Mutating a nanobody against an Hpt domain-containing protein

Target, an Hpt domain-containing protein from Paracoccaceae: MSGMIAWSRVNELREEIGNEDFDEVVALLLREVEEVIGRLRDAPEIERMEADLHFVKGSALNLGFRSLAELCDLGERQCAAGAANEVRLEEIIGAYERSKTRFQSEMPRFLGS

Starting nanobody, numbered sequentially along its chain: DVQLVESGGGLVHPGGSLRLSCAASGRFIGFKVFGWFRQAPGKDREFVAAISRSGGSTYYADSVQGRFTISRDNDKNSVYLQMNSLKPEDTAVYYCAAGFLSLPIDDDDYYIYWGRGTQVTVSS

Predicted structure:
């Protein structure tokens, strides 16, 4: 039942912000998340990690990326407990990439016409 | 890039007033909700107030109801928190936040953009 993307949440976002703004908001969130994911991949900083994971989690919740949001929530809580070295960044990055690919490939089916 | 910048914090005596401002800059696309949160040392961050864009609806934590007023100026992309009858327990760093979903209004997980915070200290 629980999927990688909660499409009911994606529809809720679309209804809240309106069709005209939906594509722009999605593009903005994906661009900004991509920048954060890039930093986590290339040059993770312990001091920024909690905030970075919170940002990705919030974006994931708004985009319906359920799996990504759950991983970021765990990572954020690990940072808050002083265990940032236990955050599994590769899993988070992978979940983002799979979620983005799934979202883009399936969006016409769920939101088109 | 979207940035939120808070200002207006400071030191005030109990019973005094402060007005916080939050200026949004960058690519600002129709945020549906703006909120204020606060965090005292050693405590969890807590919801203070929020305002929806669509209906001008306002929401307040019980601890500030009747003392604080949230408002906004869409022309300036700014949100304000008027804080009256301040108490020592209002001492905290106050954060401005913005999101695209109007529910849940008091859940900081759903607010995407955050300011760096402004210190409010209420002390005699």
């Amino acid at each position: 039942m629980s999927g990688m993307i909660a499409w009911s949440r994606v529809n809720e976002l679309r209804e809240e912000i309106g069709n005209e703004d939906f594509d722009e908001v999605v593009a903005l969130l994906l661009r900004e998340v991509e920048e954060v994911i890039g930093r986590l991949r290339d040059a993770p900083e312990i001091e920024r990690m909690e905030a970075d994971l919170h940002f990705v989690k919030g974006s994931a919740l708004n985009l319906g990326f359920r799996s990504l949001a759950e991983l970021c929530d765990l990572g954020e809580r690990q940072c808050a407990a002083g265990a940032a070295n236990e955050v599994r960044l590769e899993e988070i990055i992978g979940a983002y990439e799979r979620s983005k690919t799934r979202f883009q490939s399936e969006m016409p089916r769920f939101l088109g016409s | 890039d979207v940035q939120l910048v808070e200002s207006g914090g400071g030191l005030v005596h109990p019973g005094g007033s402060l007005r916080l401002s939050c200026a949004a800059s960058g690519r600002f696309i129709g945020f549906k909700v703006f909120g204020w949160f606060r965090q005292a040392p050693g405590k969890d961050r807590e919801f203070v107030a929020a305002i929806s864009r669509s209906g001008g609806s306002t929401y307040y934590a019980d601890s500030v109801q009747g003392r604080f007023t949230i408002s906004r100026d869409n022309d300036k992309n700014s949100v304000y928190l008027q804080m009256n009858s301040l108490k020592p327990e209002d001492t905290a760093v106050y954060y401005c936040a913005a999101g695209f979903l109007s529910l849940p209004i008091d859940d900081d997980d759903y607010y995407i953009y955050w300011g760096r915070g402004t210190q409010v200290t209420v002390s005699s």

All structures and outcomes below were computed, and none was confirmed by experiment.

1. With F100Y, the nanobody's predicted association with the target seemed to hold. This CDR3 ring lay against target L13, I17, V25 and L29 both before and after, suggesting that the hydrophobic patch tolerated a hydroxyl without profiting from it. The starting design remained the parent, the best design so far.

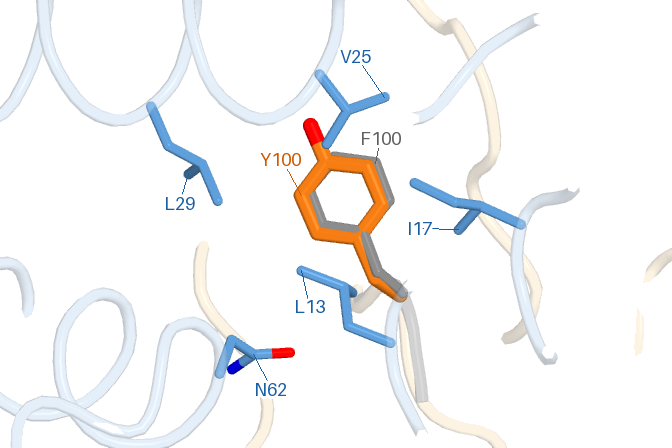
F100Y, with the old side chain gray, the new one orange and target L13, I17, V25, L29 and N62 blue. Throughout, dashed lines are the polar contacts of just the one model drawn; the description keeps to bonds found in a majority of the models.

2. The mutant carrying D108E/D109V was predicted to underperform the parent in binding. In CDR3, position 108 only grazed target H54 with either acid. V109 rested against target H54 and K57 but could not replace the aspartate's salt bridge to K57, and nanobody Y110 lost its backbone hydrogen bond to target N62. These polar losses probably outweighed the added packing, and the pair was dropped.

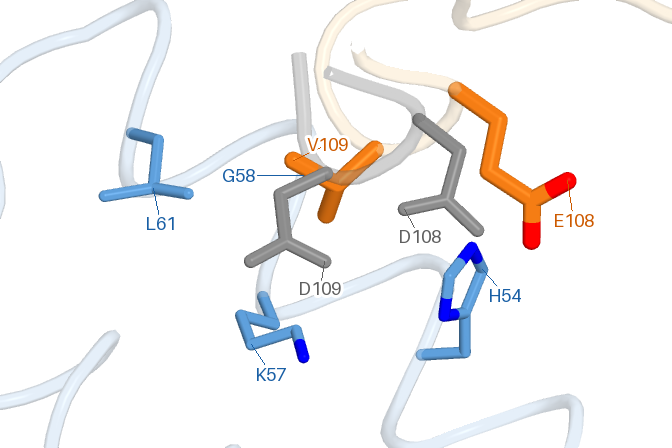
D108E/D109V beside target H54, K57, G58 and L61.

3. For K32H/I112K, the prediction was greatly weakened binding relative to the parent. K32 in CDR1 had hydrogen-bonded to the backbone of target E16, while I112 in CDR3 had nestled against target L29, F55 and N62. The mutant could not be placed reliably, so its contacts were unknown. Burying a charge at 112 was a plausible cost, though the histidine may also have mattered.

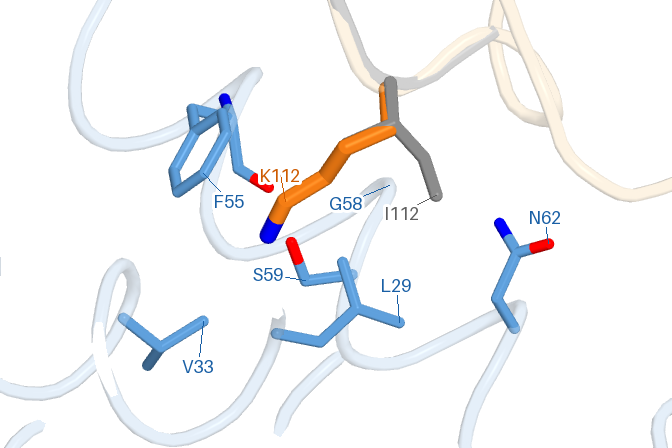
I112K laid onto the parent's pose, near target L29, F55, G58 and N62.

4. With G30Y/F100Y, the modelled association seemed to improve. Glycine 30 in CDR1 had made no lasting contact, whereas tyrosine lay along target D21, E24, V25 and L28 and hydrogen-bonded to E24. Nanobody I29 left target E24 and V25, nanobody R27 switched its salt bridge from target E24 to E32, and nanobody Y110 gained a hydrogen bond to target R9. Since F100Y alone had been neutral and again changed no packing partners, G30Y probably drove the gain, its ring and hydroxyl suiting a partly greasy, partly acidic surface. This mutant became the parent.

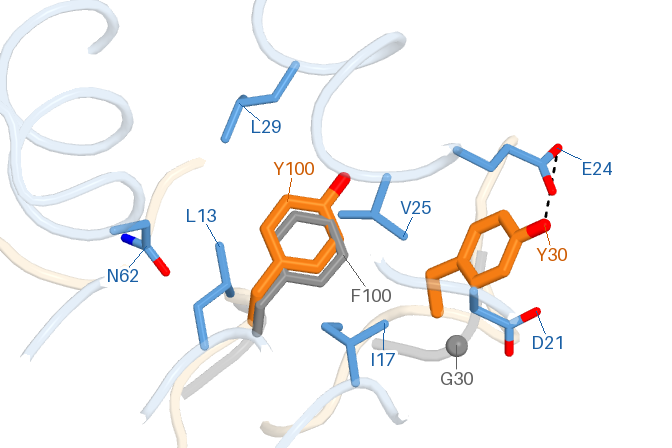
G30Y/F100Y among target L13, I17, D21, E24, V25 and L29.

5. The nanobody carrying S102G/Y113E fell far short of the parent in predicted binding. In CDR3, glycine gave up the serine's hydrogen bond to target E16. Y113 had leaned on target F55 and E32 and hydrogen-bonded to the latter; glutamate lost these contacts and brought a negative charge near that same acid. Lost bonds and repulsion may both have contributed.

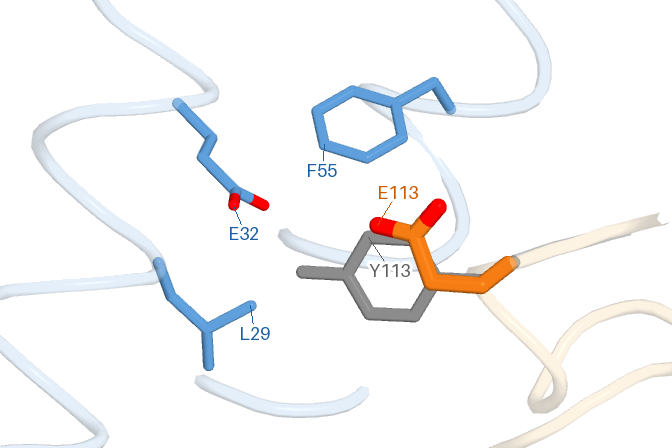
Y113E beside target L29, E32 and F55.

6. For Y110K/I112R, binding was computed to be much weaker than the parent's. Y110 in CDR3 had engaged target R9, L61 and N62, and nanobody I112 had sat among target L29, F55, G58, S59 and N62. No dependable arrangement emerged for the mutant. Judging from the parent alone, lysine might have repelled target R9, and arginine might have been too large and charged for the isoleucine's niche.

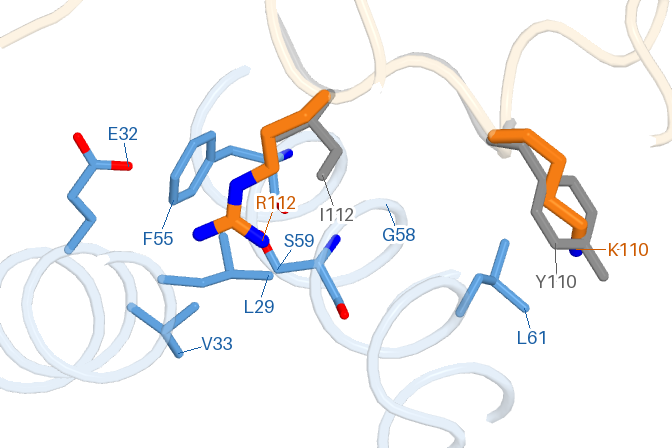
Y110K/I112R laid onto the parent's pose, near target L29, E32, F55 and L61.

7. With D109T/Y110R, the predicted association deteriorated sharply. T109 touched target L61 but lacked the salt bridge to target K57. R110 set a positive charge near target R9, where tyrosine had offered packing and a hydrogen bond, and nanobody I112 drew away from target G58 and S59. An attraction appeared to have been traded for a repulsion, though the two costs could not be separated.

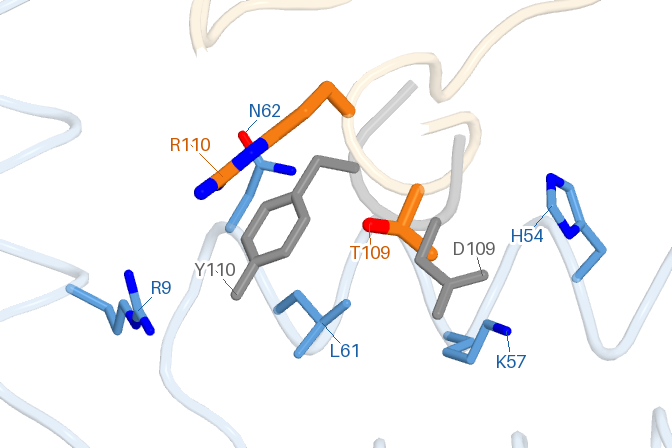
D109T/Y110R beside target R9, H54, K57, L61 and N62.

8. The mutant carrying L103W/D109W was expected to bind less well than the parent. In CDR3, L103 had made a backbone hydrogen bond to target R9, which W103 merely brushed. W109 spread over target K57, L61 and D73, but the salt bridge disappeared, as did the backbone bond from nanobody Y110 to target N62. Broader packing apparently did not repay these losses.

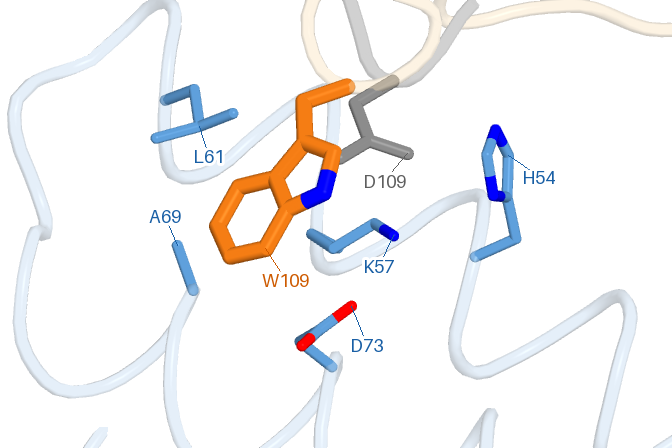
D109W beside target H54, K57, L61, A69 and D73.

9. For Y30K/I112V, the prediction was weakened binding relative to the parent. K30 only skimmed target D21, forfeiting the tyrosine's packing and its hydrogen bond to target E24. V112, a carbon smaller than isoleucine, retained only target F55 as a partner. Both sites lost contact, so either could have caused the decline.

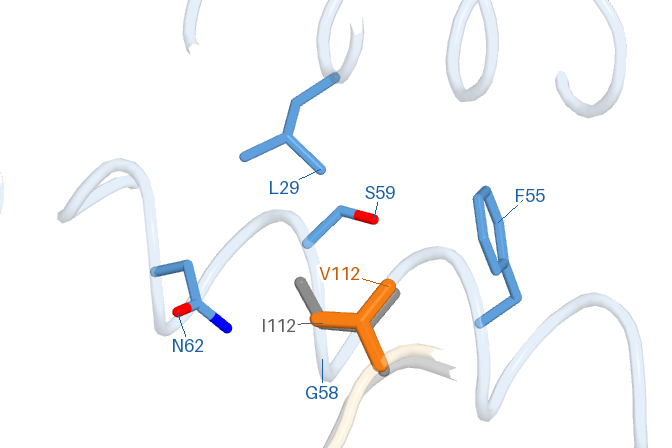
I112V among target L29, F55, G58, S59 and N62.

10. With I112E, the modelled association seemed to deteriorate severely. Glutamate hydrogen-bonded to target N62 but surrendered all of the isoleucine's packing, and nanobody Y110 lost its bonds to target R9 and N62. This single mutation isolated position 112. A carboxylate is costly to strip of water, and the largely nonpolar niche by target F55 probably offered too little in return.

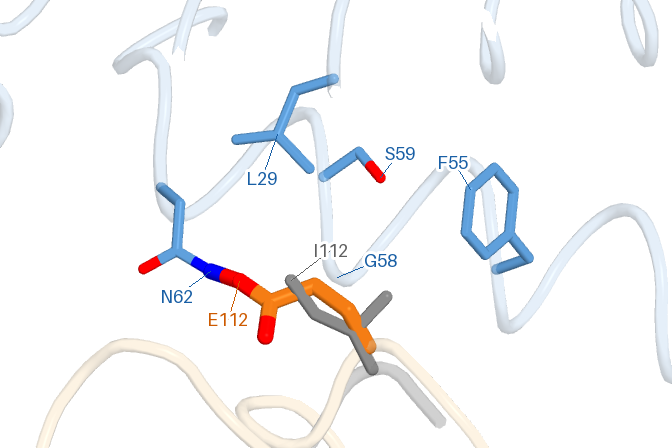
I112E among target L29, F55, G58, S59 and N62.

11. The nanobody carrying Y111G was predicted to underperform the parent by a wide margin. Y111 in CDR3 had made only glancing contact with target H54, and the mutant's placement was uncertain, so direct contacts did not explain the result. The ring may have braced the loop, or glycine may have made it too flexible.

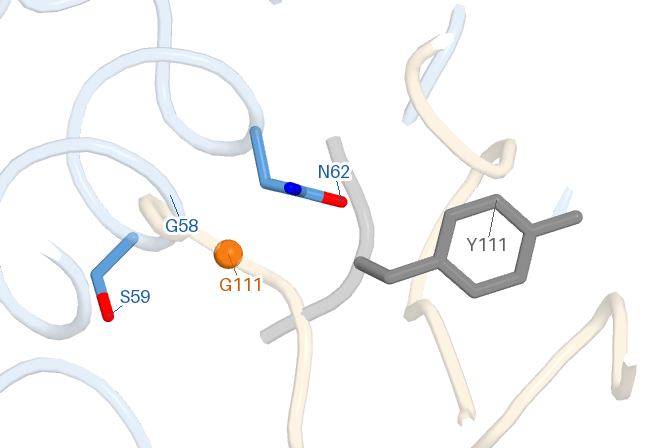
Y111G laid onto the parent's pose, near target G58, S59 and N62.

12. For Y113L, computed binding was far weaker than the parent's. Leucine found no stable partner where tyrosine had lain against target E32 and F55 and hydrogen-bonded to E32. Nanobody I112 also lost its hold on target L29, F55 and S59. Hydrophobicity alone seemed insufficient at 113, where the tyrosine may also have helped seat its neighbour.

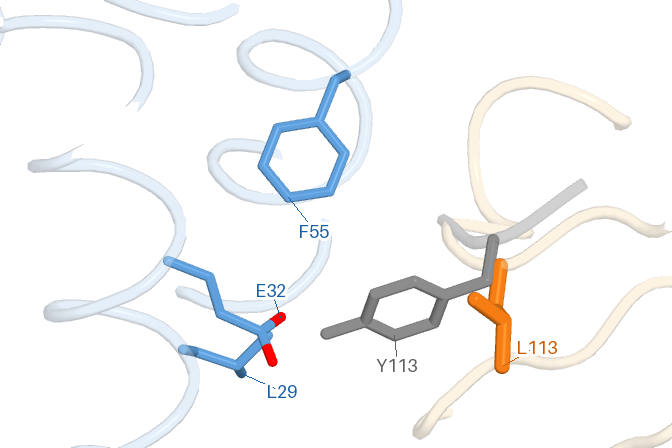
Y113L beside target L29, E32 and F55.

13. With K32R/L103T, the predicted association seemed to improve. Lysine had touched target E16 and I17 but hydrogen-bonded only to the backbone of E16; arginine bonded to the backbones of both. T103 kept the leucine's backbone bond to target R9. Arginine's branched head can reach adjacent carbonyls at a helix end, a plausible source of the gain, although neither mutation was tested alone. Both passed into the new parent.

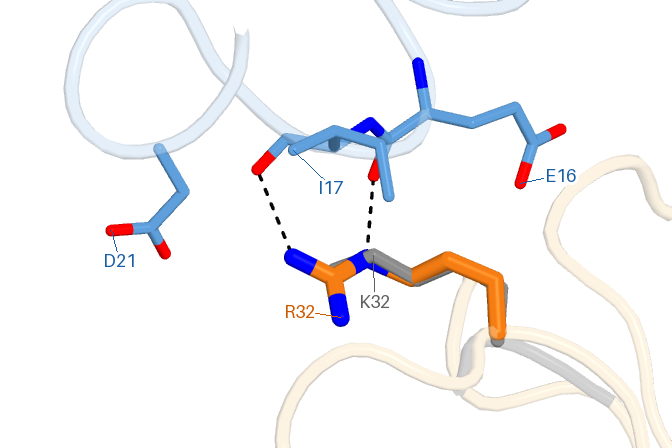
K32R beside target E16, I17 and D21.

14. The mutant carrying Y30W/Y113W trailed the parent in modelled binding. W30 made no persistent contact, abandoning target D21, E24 and V25. W113 rested on target L29 and F55 but lacked the hydrogen bond to target E32. At both sites a larger ring had replaced a tyrosine bonded to a glutamate, suggesting that extra aromatic surface was no substitute for that pairing.

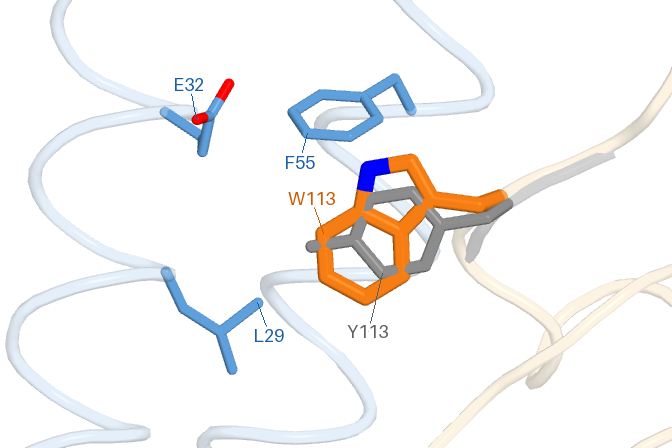
Y113W beside target L29, E32 and F55.

15. For G99T, the prediction was improved binding relative to the parent. This CDR3 glycine had lacked a steady partner, whereas threonine hydrogen-bonded to target N62. Nanobody D108 and Y111 also gained backbone hydrogen bonds to target H54. The small hydroxyl-bearing side chain appeared to suit the asparagine's amide, and its branching may have steadied the loop. The mutant became the parent.

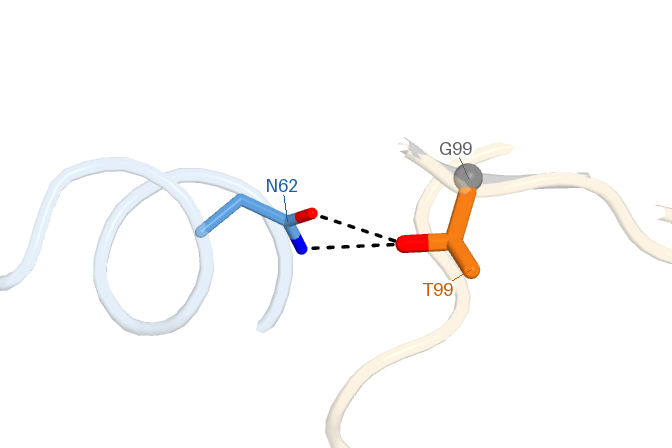
G99T beside target N62.

16. With Y30T/L101F, the computed association deteriorated greatly. T30 kept none of the tyrosine's contacts. In CDR3, L101 had touched target E12, L13 and N62; phenylalanine shifted toward target I17 and V25 and lost the backbone bond to N62. Nanobody Y100 meanwhile lost target L13 and I17, as though the adjacent rings competed for one patch. Nanobody R32 exchanged its bond to the backbone of target E16 for a salt bridge, which did not rescue the mutant.

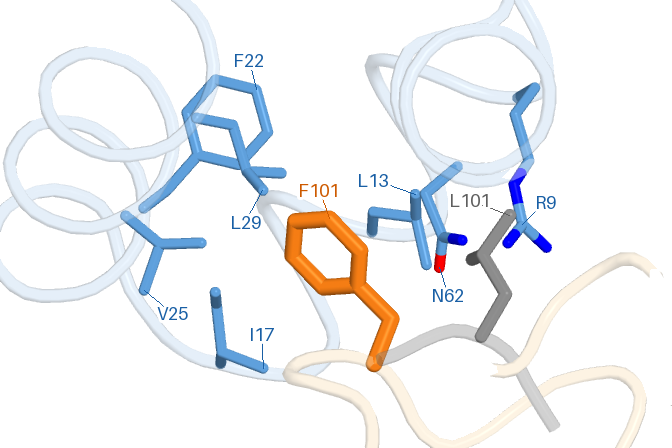
L101F among target L13, I17, F22, V25 and N62.

17. The nanobody carrying Y110W/I112P roughly matched the parent in predicted binding. W110 preserved the packing against target L61 and the backbone bond to target N62, and also reached target R9. P112 still fitted against target F55, G58 and S59, though no longer N62. A compact, nonpolar ring thus seemed an adequate stand-in for isoleucine in this pairing, but the parent was retained.

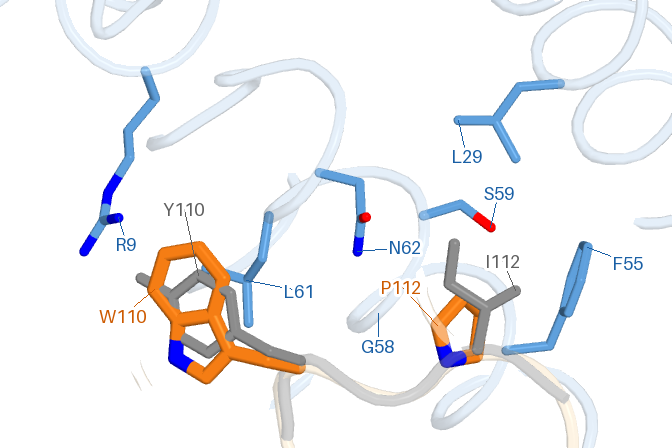
Y110W/I112P among target R9, F55, G58, S59, L61 and N62.

18. For Y110W alone, predicted binding was essentially unchanged relative to the parent. Tryptophan, like tyrosine, lay against target L61 and bonded through its backbone to target N62, so either aromatic seemed to serve. Elsewhere, nanobody R27 gained a salt bridge to target E32, while framework W114 lost a hydrogen bond to target H54. The mutation was not kept.

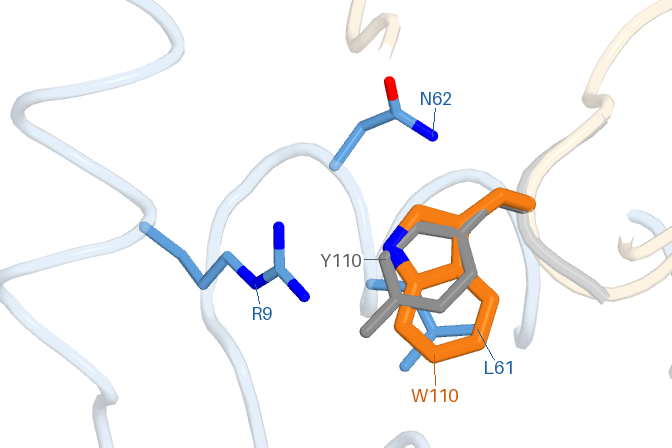
Y110W beside target R9, L61 and N62.

The best design was mutant 15, which carried G30Y/K32R/G99T/F100Y/L103T. It was predicted to bind far better than the starting nanobody, and its interface was modelled with confidence.

Final sequence: DVQLVESGGGLVHPGGSLRLSCAASGRFIYFRVFGWFRQAPGKDREFVAAISRSGGSTYYADSVQGRFTISRDNDKNSVYLQMNSLKPEDTAVYYCAATYLSTPIDDDDYYIYWGRGTQVTVSS

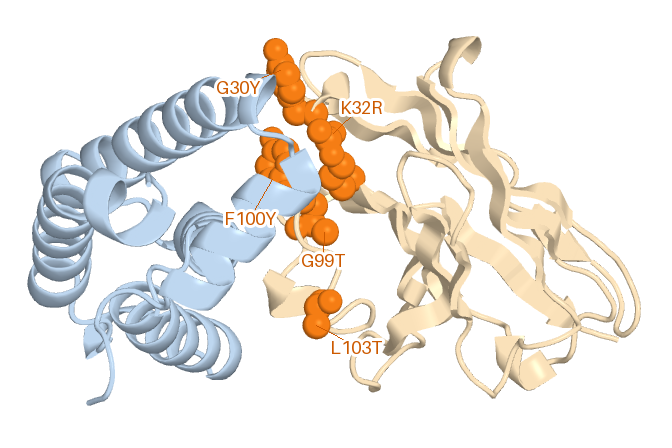
The whole final complex, with the target pale blue, the nanobody pale orange and the side chains of G30Y/K32R/G99T/F100Y/L103T as orange spheres.

The predictions favored a binder that covered the target's hydrophobic patches and placed hydrogen bonds around them. CDR3 carried most of the interface. It did best with phenylalanine or tyrosine at 100 against target L13, I17, V25 and L29, leucine beside it at 101, a compact nonpolar residue at 112 spanning target F55, G58 and S59, and tyrosine at 113 joining target F55 and E32. Tyrosine or tryptophan served at 110, against target L61.

The favored polar contacts ran from nanobody T99 to target N62, nanobody S102 to target E16, and nanobody D109 to target K57. In CDR1, the best design placed tyrosine at 30 against target E24 and arginine at 32 against the backbone of target E16 and I17. Every predicted gain added hydrogen bonds while leaving the central packing in place, and the glycines at 30 and 99 both offered room for a useful side chain.

The predictions argued most directly against glutamate at 112, leucine at 113 and glycine at 111, even though Y111 made little contact with the target. With less certainty, because the mutations came in pairs, they also disfavored positive charge at 110 or 112, negative charge at 113, a bulky ring at 101, and replacing nanobody Y30 or D109.